The target is the preprotein translocase subunit SecB from Micrococcales, possibly a single domain of it: MLPVVELTEIKVYEITGRRIDDPDAAVEPEQSLDVQARGSENWFETRVKLSVDTSEAQLLADVGAVFTFSEPLKVPQVAAGEFVEKVGVMAVYPFLREHIFTTAGRLGVAPPVLGLLRAGTFTIASDQQDSDR

The starting design is a minibinder of 66 residues: MMEAIRYALEEIREGNPKAAFLFALGMAVVRFGERMAESEEEREEYRRLGRELEEAYREYMERLNN

Predicted structure:
Amino acid sequence: MLPVVELTEIKVYEITGRRIDDPDAAVEPEQSLDVQARGSENWFETRVKLSVDTSEAQLLADVGAVFTFSEPLKVPQVAAGEFVEKVGVMAVYPFLREHIFTTAGRLGVAPPVLGLLRAGTFTIASDQQDSDR
Amino acid sequence: MMEAIRYALEEIREGNPKAAFLFALGMAVVRFGERMAESEEEREEYRRLGRELEEAYREYMERLNN
């Protein structure tokens, strides 16, 4: 019998936005998605930070999805964690998109176009140095 | 949220050996989405996705018992 899994919370850690009014301070448009996972035997959190830089604004949303289990997992923890991260990211992404869109509206700038998030297209911490270029 | 459910559904249909786990996770998102839905139309869509997950998992289990 599998443990009961419940998505118990969507936690907002940060929502920020800063309008860029100086054309010399504008940066090249860029989007980055950072995924972190943490947990124990009876809960798991997938936390996702979406940073969006445009010519008009710097926008950021940082949100986590918390899953709880009725009993400790008996499945290999690595495999279970990978699936929770993938499902968790897909669950969080619409909240990130909404927060970015709303923040852009509050600043009076055009909302950035965010693509659909396809399963299996994320990079996890081991690939971060490539995204820093 | 619905994209997370569709991900789980696709993996189960493709025969992922961790289908039971994906089913449990997908159903957790369905139940959360039903609770948070702001309209009956949205709530019905989560119910439909939940039924699709149940059917896909049933078919997966039938293939294992063959």
């Amino acid at each position: 019998m599998l443990p009961v899994v419940e998505l118990t919370e969507i936690k907002v850690y940060e929502i920020t936005g800063r309008r860029i009014d100086d054309p010399d301070a504008a940066v090249e448009p860029e989007q980055s998605l950072d995924v972190q996972a943490r947990g124990s035997e009876n809960w798991f959190e997938t936390r996702v930070k979406l940073s969006v830089d445009t010519s008009e604004a710097q926008l950021l949303a940082d949100v986590g999805a918390v899953f709880t289990f009725s009993e400790p997992l008996k499945v290999p923890q690595v495999a279970a964690g990978e699936f929770v991260e993938k499902v968790g990211v897909m669950a969080v992404y619409p909240f990130l998109r909404e927060h970015i869109f709303t923040t852009a509206g509050r600043l009076g700038v055009a909302p950035p176009v965010l693509g659909l998030l396809r399963a299996g297209t994320f990079t996890i911490a081991s690939d971060q140095q490539d995204s820093d270029r | 949220m619905m994209e997370a459910i569709r991900y789980a559904l696709e993996e189960i249909r493709e025969g992922n050996p961790k289908a039971a786990f994906l089913f449990a996770l997908g159903m957790a998102v369905v139940r959360f989405g039903e609770r948070m839905a702001e309209s009956e139309e949205e709530r019905e869509e989560y119910r439909r996705l939940g039924r699709e997950l149940e059917e896909a998992y049933r078919e997966y289990m039938e293939r294992l018992n063959n």

The site is largely hydrophobic. The target's strands contribute V5, L7, I10 and F67, with the acidic E6 among them, and its helical surface contributes F83, V87, M90, A91 and F95. The binder lays its first helix along that helical surface, while its second reaches from target F83 to the strands. All structures and binding effects here are computed, not measured, and may be mistaken.

Each mutant is made from the template, meaning the best design so far, and is compared with it.

Q: Binder L25, in the second helix, sits against target F67, F83, V84 and V87. What does L25A do?

A: The mutant is expected to be a weaker binder, and it has no reliable placement on the target. Alanine probably leaves a hollow where leucine filled a hydrophobic pocket.

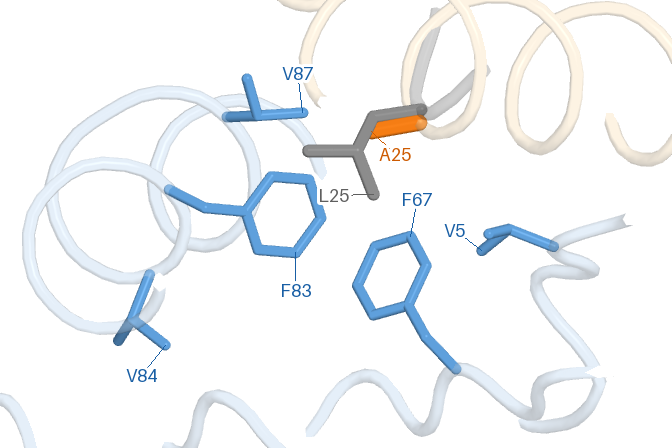
L25A is shown with the old side chain in gray, the new one in orange, and target V5, F67, F83, V84 and V87 in blue. Only one of the repeated predictions is pictured each time, with dashes for its possible hydrogen bonds; the discussion ignores those that don't recur across predictions.

Q: Farther along that helix, binder F32 lies on target L7 and I10. How does F32T fare?

A: The swap is computed to be unfavorable, and the binding geometry becomes uncertain. A small, polar threonine presumably cannot cover these aliphatic side chains as the ring does.

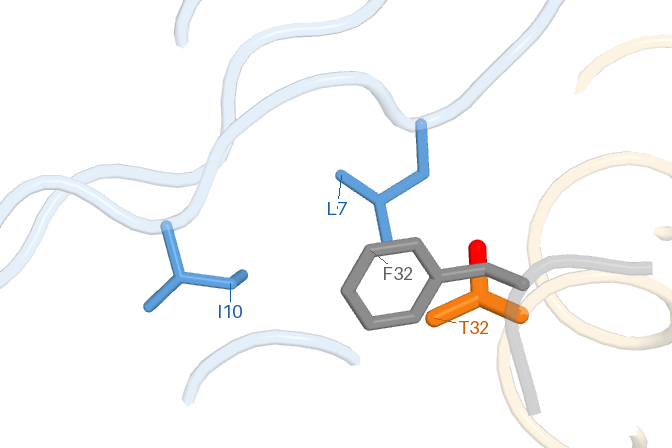
F32T is shown beside target L7 and I10.

Q: What about F32I, which offers the same target L7 and I10 a fully hydrophobic side chain?

A: The predicted effect is strongly negative, again without a trustworthy pose. Hydrophobicity alone seems insufficient. Isoleucine and threonine both lack a flat ring and branch at the beta carbon, a shape that may fit poorly here.

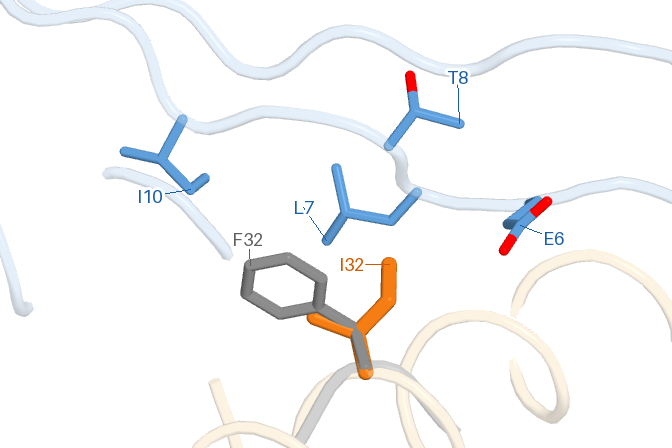
F32I is laid onto the template's pose near target E6, L7, T8 and I10.

Q: Binder A28, also in the second helix, rests against target V5 and E6. What follows from A28L?

A: The modelled interface deteriorates sharply, and the binder cannot be placed with confidence. The helix probably passes too close to the target strand to leave room for leucine.

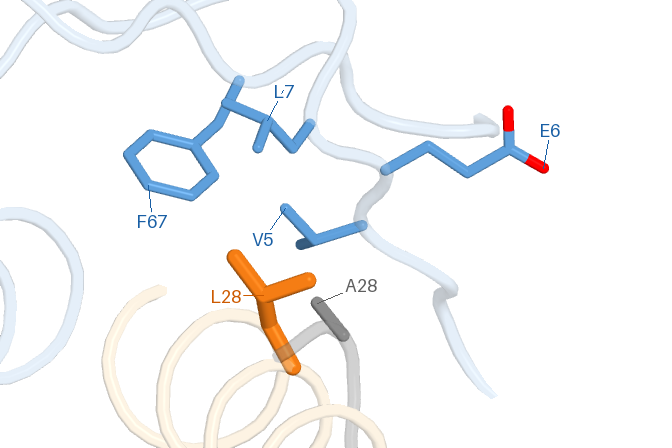
A28L is shown with target V5, E6, L7 and F67.

Q: Binder R35, in the second helix, forms a salt bridge with target E6 and a hydrogen bond to the backbone of target L7. What happens with R35A?

A: The prediction hardly moves, and the template stays. Alanine makes no lasting contact, while binder F21 picks up target F69 and binder M36 picks up target F95. These may compensate, or the arginine's polar bonds may be worth little in competition with water.

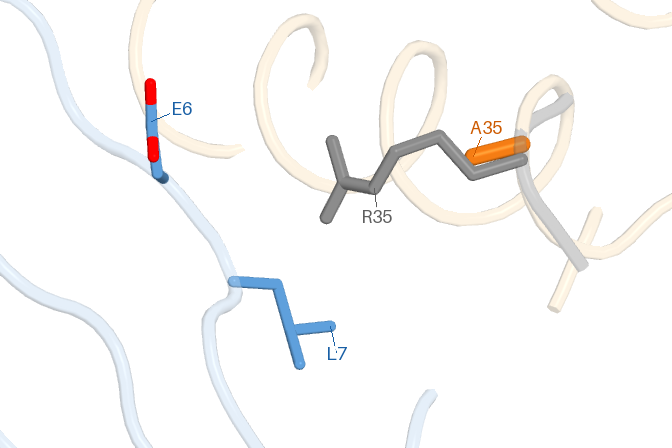
R35A is shown next to target E6 and L7.

Q: F32Y adds a hydroxyl to the binder ring that covers target L7 and I10. What is the effect?

A: It is computed to be favorable, and F32Y enters the template. Tyrosine keeps the same partners, although binder R35 loses its polar bonds in this model. Retaining the ring probably preserves the fit, but the contacts do not explain what the hydroxyl adds.

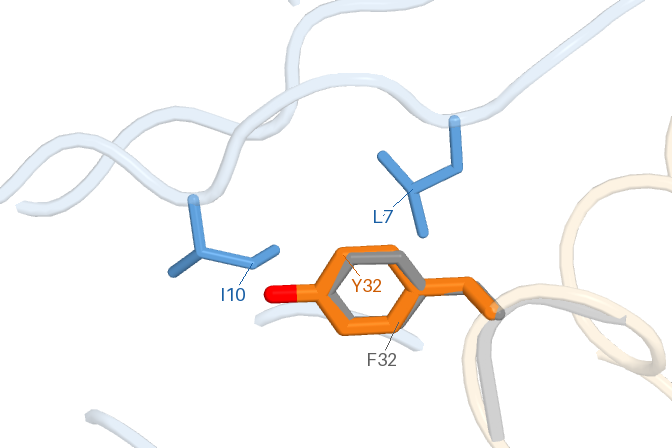
F32Y is shown with target L7 and I10.

Q: Binder K18, in the loop between the helices, touches target F83. How does K18Y compare?

A: This mutant is expected to be a stronger binder and becomes the template. Tyrosine reaches target V75, P76 and A79 as well as F83, and binder F21 also gains target V75. A broad ring likely suits this nonpolar patch better than a flexible, charged lysine.

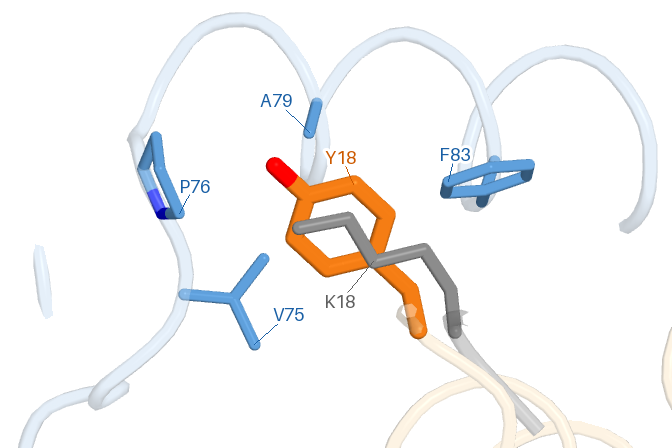
K18Y is shown among target V75, P76, A79 and F83.

Q: Binder L25 contacts target F67, F83, V84 and V87, while binder V29, a helical turn away, only grazes target L7, F67 and V87. What does L25F/V29I do?

A: The modelled interface improves, and both swaps are carried forward. Binder F25 meets target V5, F44, F67, F69 and F83, and binder I29 settles on target F67. Nearby contacts rearrange: target V87 passes from binder A4 and Y7 to A8, and binder E11 approaches target E82 and K86. A ring nestled among aromatic residues is a plausible reason for the gain, but neither swap is tested alone.

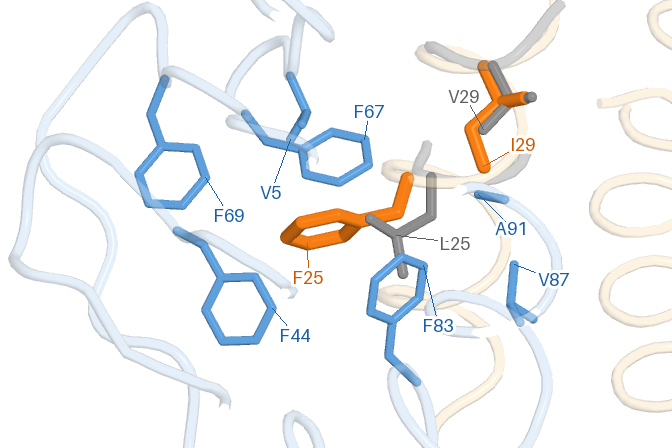
L25F/V29I is shown with target V5, F44, F67, F69, F83, V87 and A91.

Q: In this template, binder A28 touches target V5, E6 and F67, and binder R35 again bonds to target E6 and L7. What comes of A28M/R35L?

A: The pair is expected to hurt badly. Methionine touches target V5 and F67, leucine finds no steady partner, and the binder shifts, with its M1 leaving target F95 and its A4 leaving target M90 and A91. Given A28L and R35A, crowding at position 28 is the likelier cause, though this mutant cannot separate the swaps.

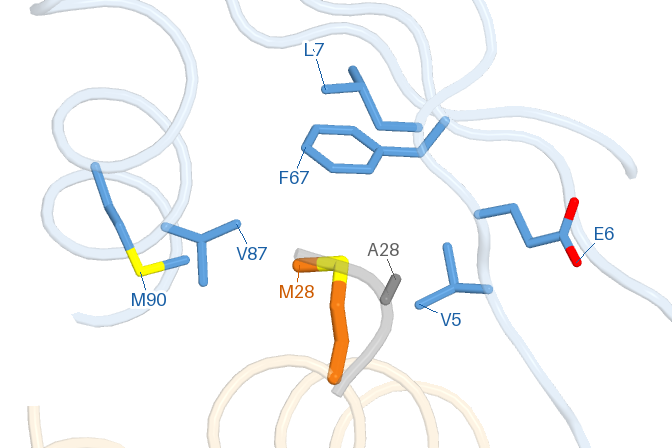
A28M is shown with target V5, E6, L7, F67, V87 and M90.

Q: At the binder's N terminus, M1 lies against target A91 and F95. How does M1L turn out?

A: It is computed to be highly unfavorable. Leucine keeps target A91 but loses F95. The longer, unbranched methionine may be needed to reach that ring.

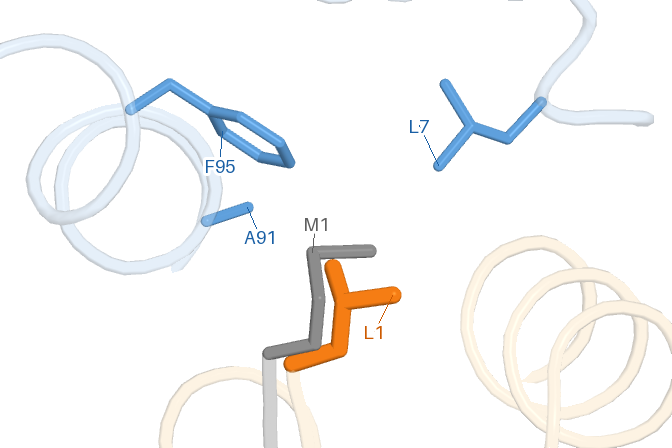
M1L is shown near target L7, A91 and F95.

Q: R35E reverses the charge of the binder residue that bonds to target E6 and the L7 backbone. What is predicted?

A: The effect is about neutral, and the template keeps arginine. Glutamate holds no stable contact with the target. It can perhaps turn toward water and away from target E6, and, as with R35A, the salt bridge appears dispensable.

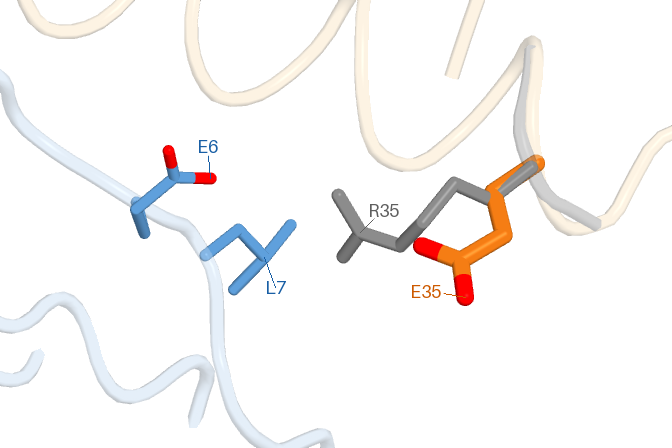
R35E is shown beside target E6 and L7.

Q: Binder A4, in the first helix, faces target M90 and A91. What does A4M bring?

A: The mutant is expected to be a much weaker binder. Methionine touches target V87 and M90, but binder A8 loses target V87, and binder E11 moves away from target E82 and K86. The added bulk probably pries the first helix off its seat.

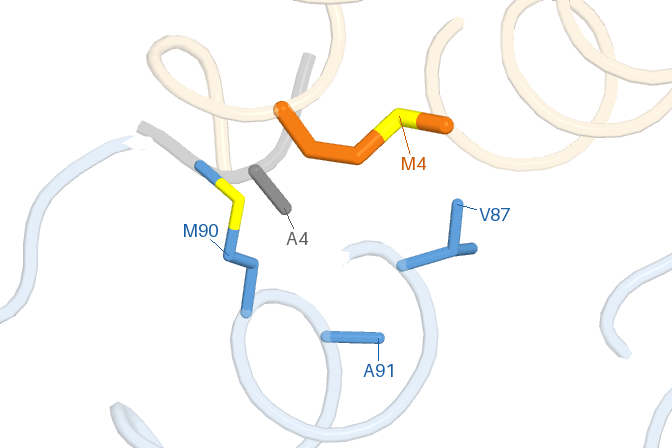
A4M is shown with target V87, M90 and A91.

Q: Binder A24, in the second helix, contacts target V5. What about A24S?

A: The modelled interface is about as good as before, and the swap is not kept. Serine only brushes target L2 and V5, suggesting a peripheral position where a small polar group costs little.

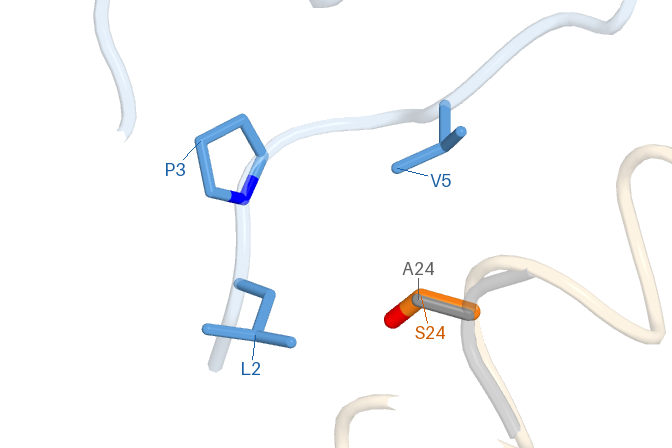
A24S is shown near target L2, P3 and V5.

Q: Binder E11, in the first helix, leans on target K86 but lies close to the like charge of target E82. How does E11Y fare?

A: The computed result is essentially unchanged, so the template stands. Tyrosine keeps the contact with target K86 and removes the pairing of negative charges. That repulsion may be mild, or offset by glutamate's attraction to the lysine.

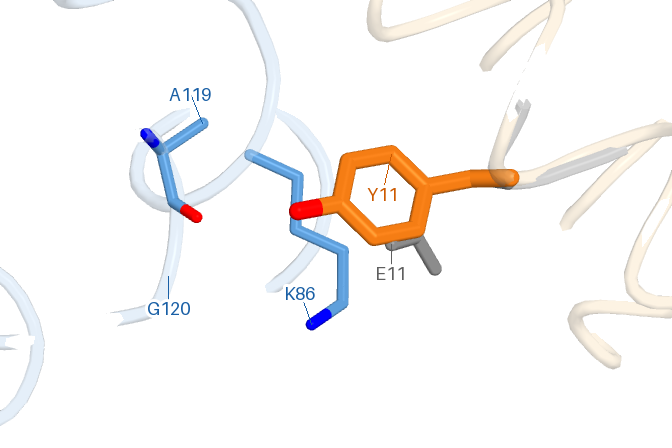
E11Y is shown with target K86, A119 and G120.

Q: E11R/A24L changes both binder E11, beside target E82 and K86, and binder A24, on target V5. What is the joint effect?

A: It is expected neither to help nor to hurt, and neither swap is adopted. Arginine touches target F83, and leucine spreads over target L2, P3 and V5. Among other adjustments, binder N16 and Y18 lose their contacts with target E82. Gains and losses may cancel, or both positions may simply be tolerant.

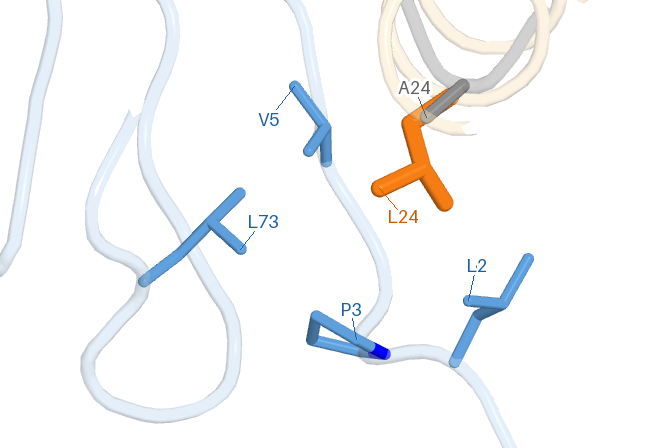
A24L is shown with target L2, P3, V5 and L73.

Q: Binder Y18 now covers target V78, A79 and E82, and binder F21, early in the second helix, meets target L2, L73, V75, P76 and A79. What happens with Y18H/F21T?

A: The predicted effect is negative. Histidine retains target V78 and A79, threonine retains only A79, and binder A8 and E11 lose contacts too. Reduced hydrophobic coverage is a likely cause, although the share of each swap is unknown.

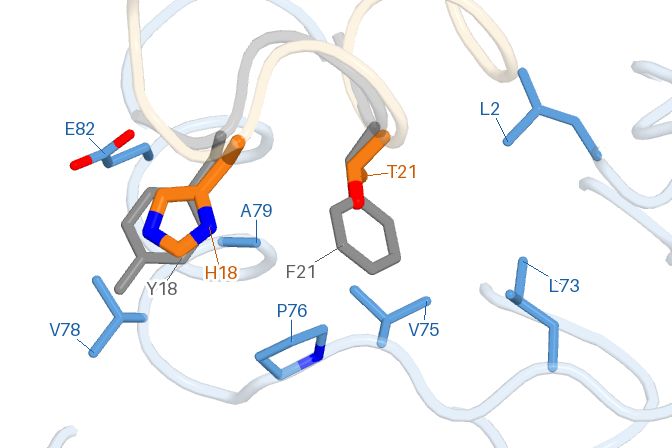
Y18H/F21T is shown with target L2, L73, V75, P76, V78, A79 and E82.

Q: Binder Y32 spans target L7 and I10. How does Y32M compare?

A: The modelled interface deteriorates. Methionine holds target L7 but loses I10, and binder A8 loses target V87, although binder M36 gains target F95. Together with the threonine and isoleucine mutants, this suggests that an aromatic ring bridges the patch best.

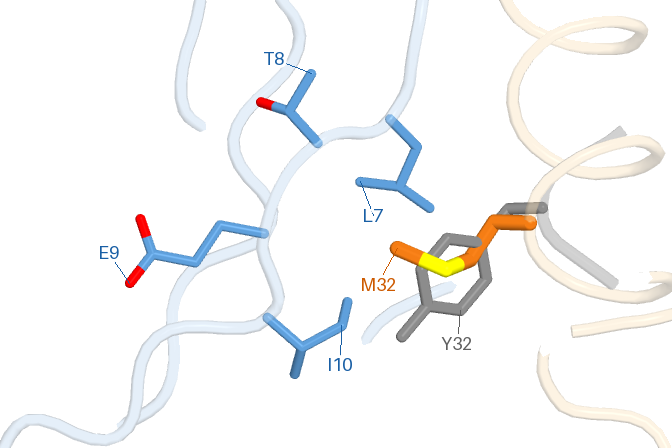
Y32M is shown along target L7, T8, E9 and I10.

Q: Binder A28 sits against target V5, E6 and F67. What does A28V do?

A: It is expected to hurt severely, and no dependable pose emerges. Even valine seems too bulky for this gap, in line with the mutants carrying leucine or methionine here.

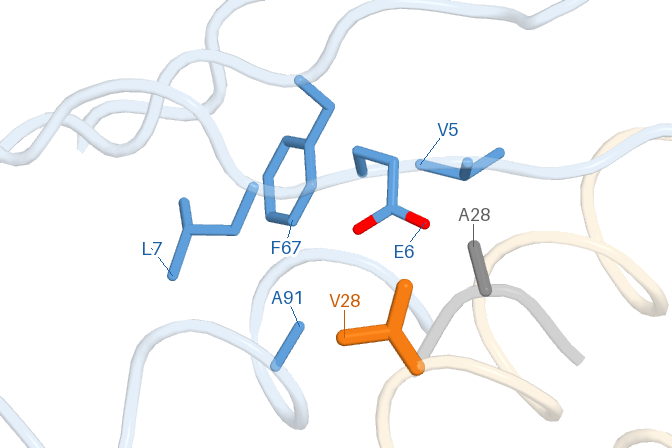
A28V is shown with target V5, E6, L7, F67 and A91.

The best design overall carries K18Y/L25F/V29I/F32Y. Its interface is modelled with confidence, and it is expected to be a much stronger binder than the starting design.

Its sequence is: MMEAIRYALEEIREGNPYAAFLFAFGMAIVRYGERMAESEEEREEYRRLGRELEEAYREYMERLNN

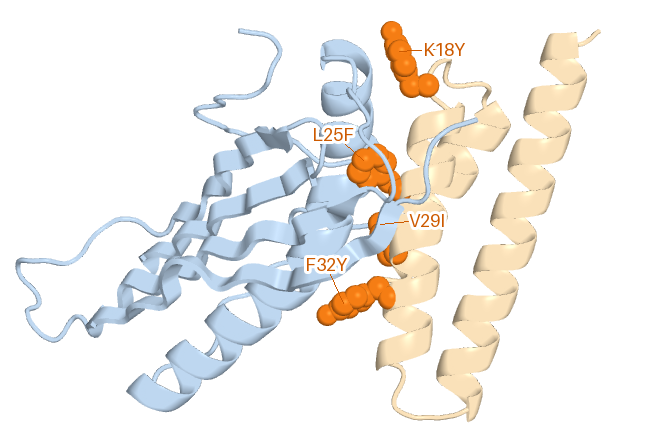
The whole final complex is shown with the target in pale blue, the binder in pale orange, and the side chains of K18Y/L25F/V29I/F32Y as orange spheres.

For this target, the predictions favor aromatic side chains on the hydrophobic patches. Binder F25, accompanied by I29, occupies the pocket lined by target F44, F67, F69 and F83. Binder position 32 does best with a ring, preferably tyrosine, across target L7 and I10. Binder Y18 and F21 cover the target from L73 to E82, and methionine is preferred to leucine at binder position 1, where it reaches target F95.

Where the helices appear to pass closest to the target, at binder positions 4 and 28, the predictions favor alanine. They are largely indifferent to the swaps at binder positions 11 and 24, and to losing the salt bridge at 35. What they argue against is adding bulk at those tight alanines, shrinking the side chain in the pocket, or trading the interface rings for smaller or aliphatic residues.